# Shaping a minibinder against the helical surface of RicR

The starting design is an 86-residue minibinder that lays its second and third helices against RicR, a copper-sensing transcriptional repressor from *Mycobacterium tuberculosis*. All structures and binding effects described here are computed, and only experiments could confirm them.

Target sequence: TAAHGYTQQKDNYAKRLRRVEGQVRGIARMIEEDKYCIDVLTQISAVTSALRSVALNLLDEHLSHCVTRAVAEGGPGADGKLAEASAAIARLVRS

Starting binder: MSIIEKLKELRKRVMEFAEEVAEEGEDPTLQELVSLAKQIIMVLDLVKESKNEKLKKNVHELMKQLLKELKEKFEAYKEAQAAAAQ

On the binder's second helix, L36, Q39, M42 and L46 cover a hydrophobic stretch formed by target L56, L59, L63, V67, L82, I89 and V93. On its third, L62, M63, L66 and L70 follow the target from S86 to V93. Polar contacts line the rim: binder E32 and E69 form salt bridges with target R52 and R94, respectively, and binder S50 hydrogen-bonds to target D79.

Every replacement is made in the binder, and each candidate is built on the current lead, initially the starting design.

## 1. M42K+V43L+L66V

On the second helix, M42 rests on target L63, while V43 only grazes target L63, L82, S86 and I89. On the third, L66 covers target I89, A90 and V93. With these replacements, the binder is predicted to far outperform the starting design, and it becomes the current lead.

K42 forms a salt bridge with target D60 and a hydrogen bond with target S64. L43 settles against target L82, S86 and I89, while V66 keeps target A90 and V93. Charge pairing and fuller packing probably both help, though their shares cannot be separated.

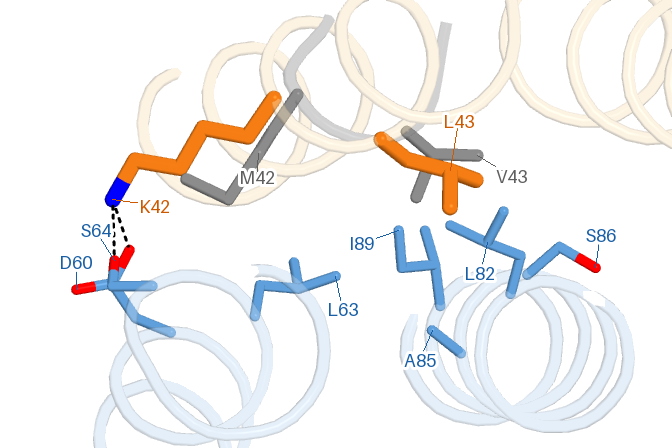
V43L and M42K beside target D60, S64, L82, S86 and I89, with old side chains gray, new ones orange and target residues blue. Each close-up shows one of several predicted models, with close polar atoms joined by dashes; the description keeps to bonds found in a majority of the models.

## 2. Q39L+L62T

Binder Q39 hydrogen-bonds to the backbone of target L56 and lies against target L59, D60 and L63. Binder L62 covers target S86 and A90. The pair leaves predicted affinity about unchanged, so the lead stands.

L39 trades the hydrogen bond for packing against target L56, and T62 scarcely reaches its partners. The effects may be small, or they may cancel.

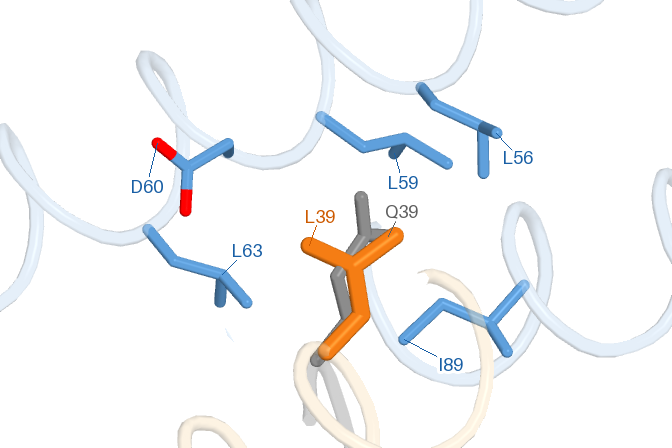
Q39L among target L56, L59, D60, L63 and I89.

## 3. K42N+L55I+L62R

Binder K42 pairs with target D60 and S64. On the third helix, L55 touches target D79, L82 and A83, and L62 touches target S86 and A90. The expected effect on affinity is strongly detrimental.

N42 loses both polar links, and I55 retains only target A83, although R62 adds contact with target A87. A short, neutral asparagine cannot reproduce the salt bridge, which plausibly explains part of the loss.

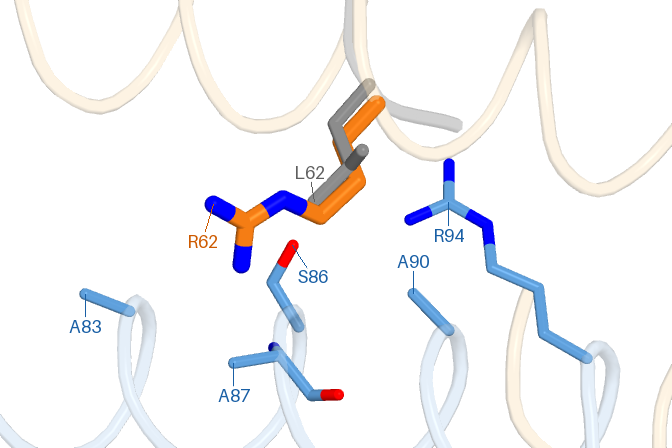
L62R near target S86, A87 and A90.

## 4. Q39L+K42Y+L43V

All three sites lie on the second helix, where Q39 bonds to the target's L56 backbone, K42 engages target D60 and S64, and L43 meets target L82, S86 and I89. Set against the current lead, this variant ranks about equally for predicted binding and is not kept.

Y42 lies on target L63 and S64 and hydrogen-bonds to target T68, while L39 and V43 both reach target I89. These contacts may offset the lost salt bridge, so lysine appears replaceable in some settings.

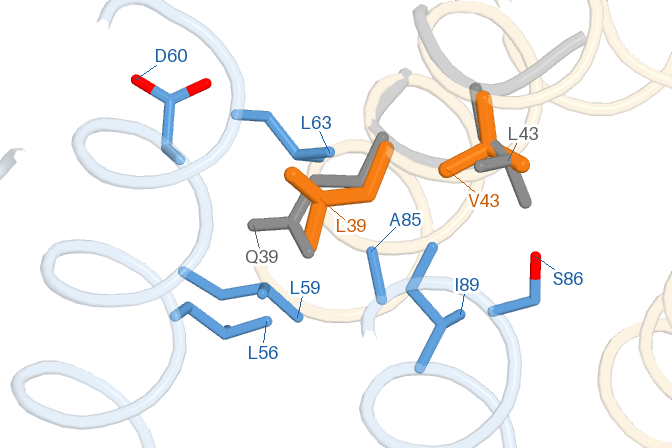
Q39L and L43V with target L59, D60, L63 and I89.

## 5. P28E+K42W+L62T

P28, early in the binder's second helix, has no lasting target contact. Binder K42 holds target D60 and S64, and binder L62 rests on target S86 and A90. The variant is modelled to engage RicR less strongly than the current lead.

E28 gains a hydrogen bond to target S49. W42 leans on target D60, L63 and S64 without lysine's polar bonds, and T62 is nearly out of reach. The losses seem to outweigh the new bond.

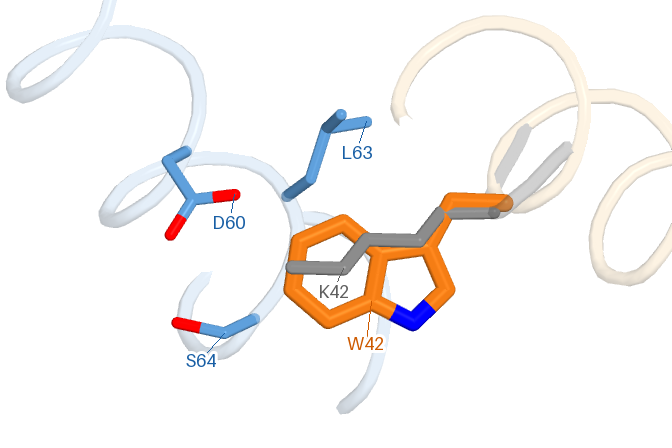
K42W against target D60, L63 and S64.

## 6. K42Y+L46H+L70V

Binder K42 bonds to target D60 and S64. A turn along, L46 covers target V67, T68 and L82, while L70 on the third helix touches target V93. Assessed computationally, this binder underperforms the current lead.

Y42 meets target L63 and V67, this time without a hydrogen bond. H46 keeps only target V67, and V70 still touches target V93. Since tyrosine is tolerated in candidate 4, suspicion falls on the polar histidine in a largely hydrophobic site, though tyrosine's altered seating may also matter.

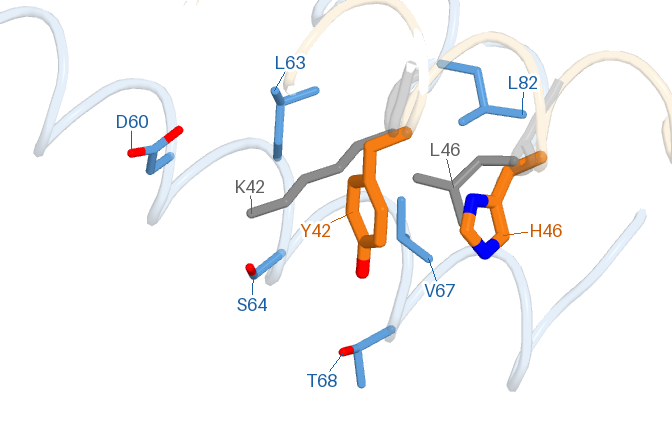
L46H and K42Y near target D60, L63, V67, T68 and L82.

## 7. K42H+L43Y+L55H

Binder K42 supplies the links to target D60 and S64. Binder L43 sits on target L82, S86 and I89, and binder L55 on target D79, L82 and A83. Together, the replacements sharply lower predicted affinity.

No reliable bound arrangement emerges, so contacts cannot explain the result. Tyrosine may be too bulky for position 43, and a mostly neutral histidine would be a poor stand-in for lysine.

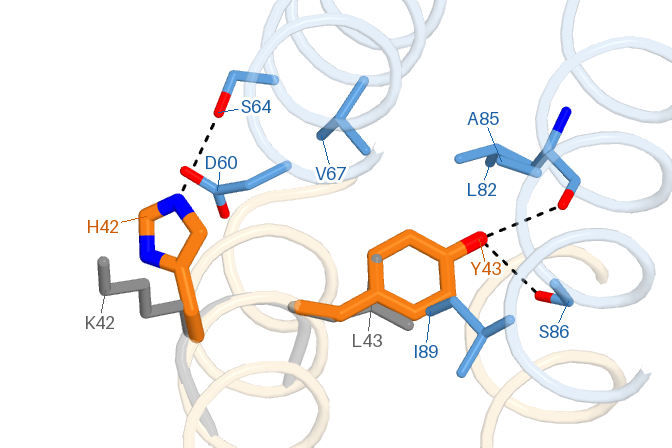
L43Y and K42H near target D60, S64, L82, S86 and I89, with the old binder laid onto the new pose.

## 8. L62W+M63T+K73V

Along the binder's third helix, L62 touches target S86 and A90, M63 touches target S86 and I89, and K73 hydrogen-bonds to the backbone of target V93. The computed effect on affinity is severely detrimental.

The binder's placement is again uncertain. Crowding by tryptophan, thinner packing by threonine and loss of lysine's hydrogen bond are all possible causes.

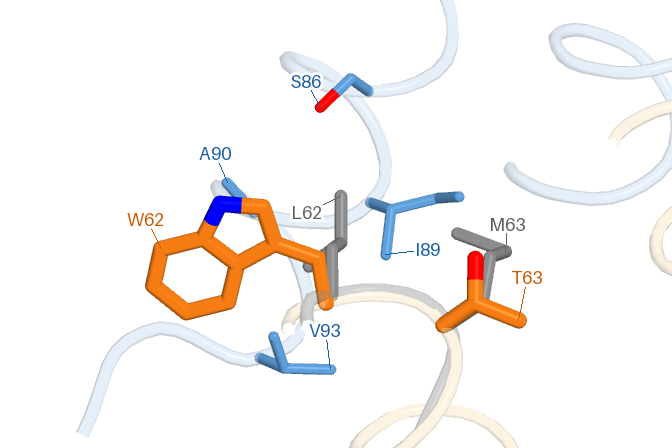
L62W and M63T near target S86, I89, A90 and V93, with the old binder superimposed on the new pose.

## 9. L55T

Binder L55 lies at one end of the interface, against target D79, L82 and A83. Compared with the current lead, the variant ranks slightly higher for predicted binding and takes its place.

T55 still rests on target D79 and L82 and adds a hydrogen bond to the aspartate. The small gain belongs to this replacement alone. A compact side chain may fit better beside the charged residue, with the hydroxyl a possible bonus.

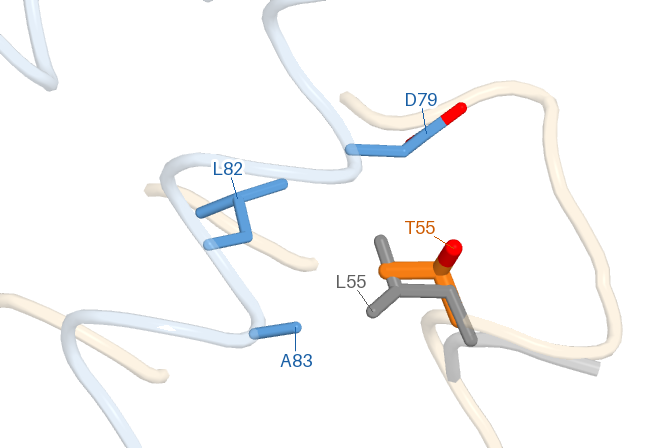
L55T beside target D79, L82 and A83.

## 10. E24Y+S35A

E24, on the binder's first helix, makes no persistent contact, and S35, on its second, merely brushes target L56. The variant is expected to engage RicR about as strongly as the current lead, which stays.

Y24 finds no partner, and A35 remains marginal. Both positions probably contribute too little to the interface for these changes to register.

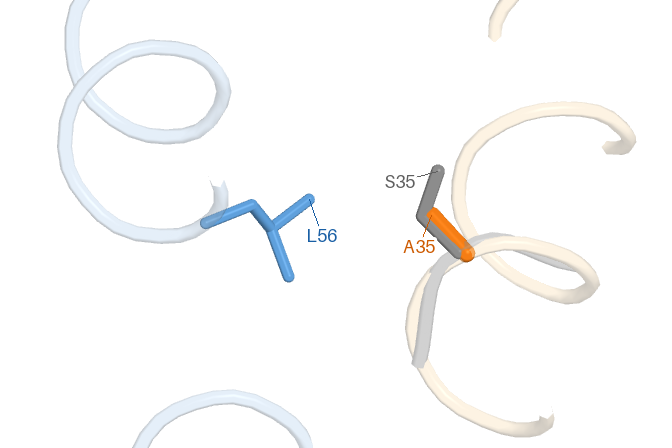
S35A next to target L56.

## 11. Q39T+V59F+Q65D

Binder Q39 bonds to the target's L56 backbone and contacts its L59, D60 and L63. On the third helix, V59 rests on target S86, and Q65 skims target R94. On assessment, the binder is predicted to fall far short of the current lead.

The modelled complex is too uncertain to reveal why. Phenylalanine might crowd the interface, and threonine and aspartate both favor helices less than glutamine does.

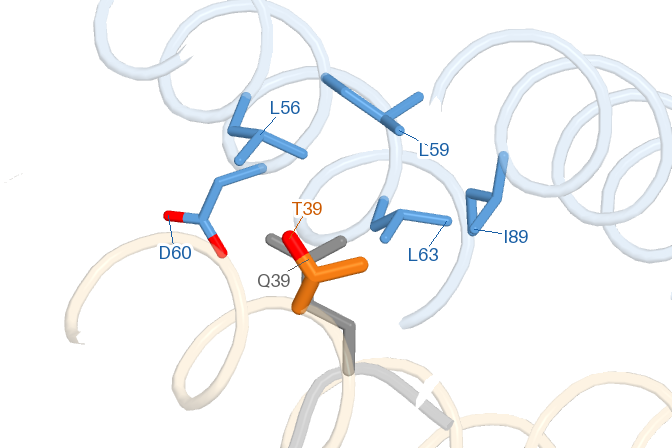
Q39T with target L56, L59, D60, L63 and I89.

## 12. L36N+Q39L+T55V

Binder L36 spans target L56, L92 and V93. Binder Q39 and T55 hydrogen-bond to the target's L56 backbone and D79, respectively. The combination keeps computed affinity roughly level and is not carried forward.

N36 retains only target V93, while L39 adds target I89, perhaps in compensation. V55 packs as threonine does, hinting that shape matters more here than the hydroxyl.

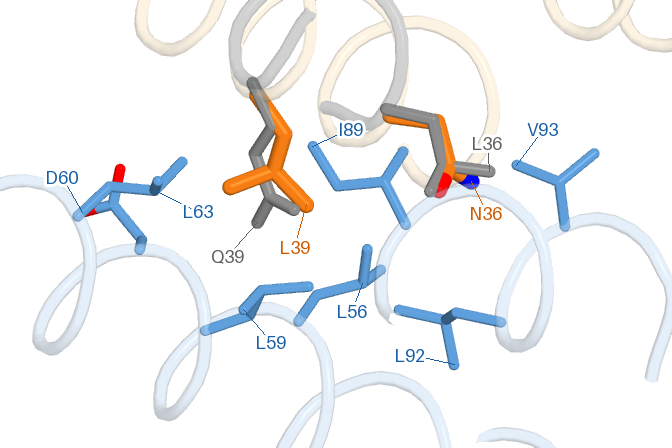
Q39L and L36N among target L56, L59, L63, I89, L92 and V93.

## 13. E32D

Binder E32 lies along target R52 and forms a salt bridge with it. The predicted effect on affinity is slightly detrimental.

D32 preserves the bridge but loses the packing, which suggests that glutamate's extra methylene is useful. The distant hydrogen bond between binder T55 and target D79 also disappears, so the cause may not be wholly local.

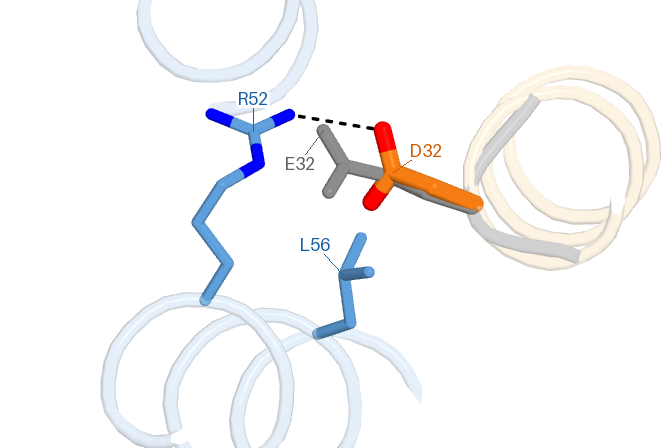
E32D beside target R52 and L56.

## 14. Q39L+V66S

Binder Q39 bonds to the target's L56 backbone amid its L59, D60 and L63, and binder V66 touches target A90 and V93. Benchmarked against the current lead, the variant ranks slightly higher for predicted binding, and both replacements are kept.

L39 nestles among target L56, L59, D60, L63 and I89, while S66 touches only target V93. Binder K73 gains a hydrogen bond to the backbone of target S95. Leucine plausibly suits its mostly nonpolar surroundings, but Q39L brings no net gain in its other combinations, so neither replacement can take the credit alone.

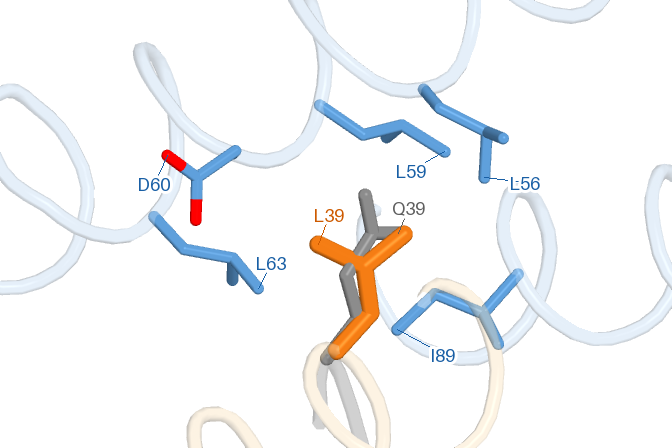
Q39L surrounded by target L56, L59, D60, L63 and I89.

## The resulting design

Candidate 14 is the best overall. It carries Q39L+M42K+V43L+L55T+L66S relative to the start, has a confidently modelled interface, and is predicted to bind far better than the starting design.

Final binder: MSIIEKLKELRKRVMEFAEEVAEEGEDPTLQELVSLAKLIIKLLDLVKESKNEKTKKNVHELMKQSLKELKEKFEAYKEAQAAAAQ

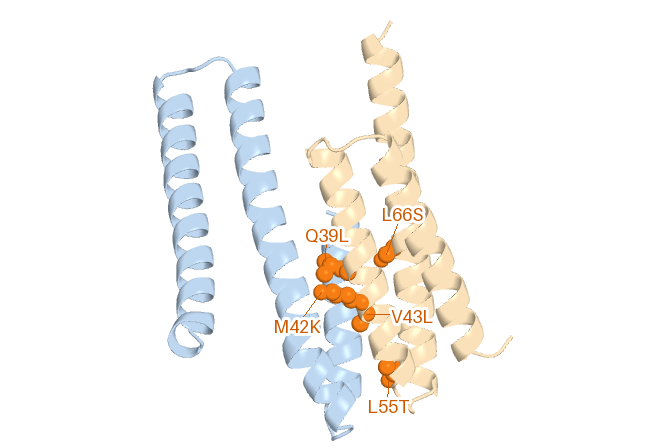
The whole final complex, with the target pale blue, the binder pale orange and side chains that differ from the start as orange spheres.

## What RicR wants from a binder

The predictions favor an aliphatic ridge on the binder's second helix, with leucines at 36, 39, 43 and 46 covering target L56, L59, L63, V67, I89 and V93. Glutamine also serves at 39. Beside the ridge, they favor lysine at 42 to pair with target D60 and S64, although tyrosine holds level in one combination.

At the ends of the interface, the predictions slightly prefer glutamate to aspartate at binder position 32, opposite target R52, and threonine to leucine at 55, opposite target D79. The best third helix keeps nonpolar V59, L62, M63 and L70, uses K73 to reach the target's terminal backbone, and accepts a small residue at 66.

Combinations that put large aromatics at binder positions 43, 59 or 62 are predicted to fare very poorly. Those with asparagine, histidine or tryptophan at 42, or histidine at 46, also lose ground. These replacements are best avoided, though each is seen only alongside other changes.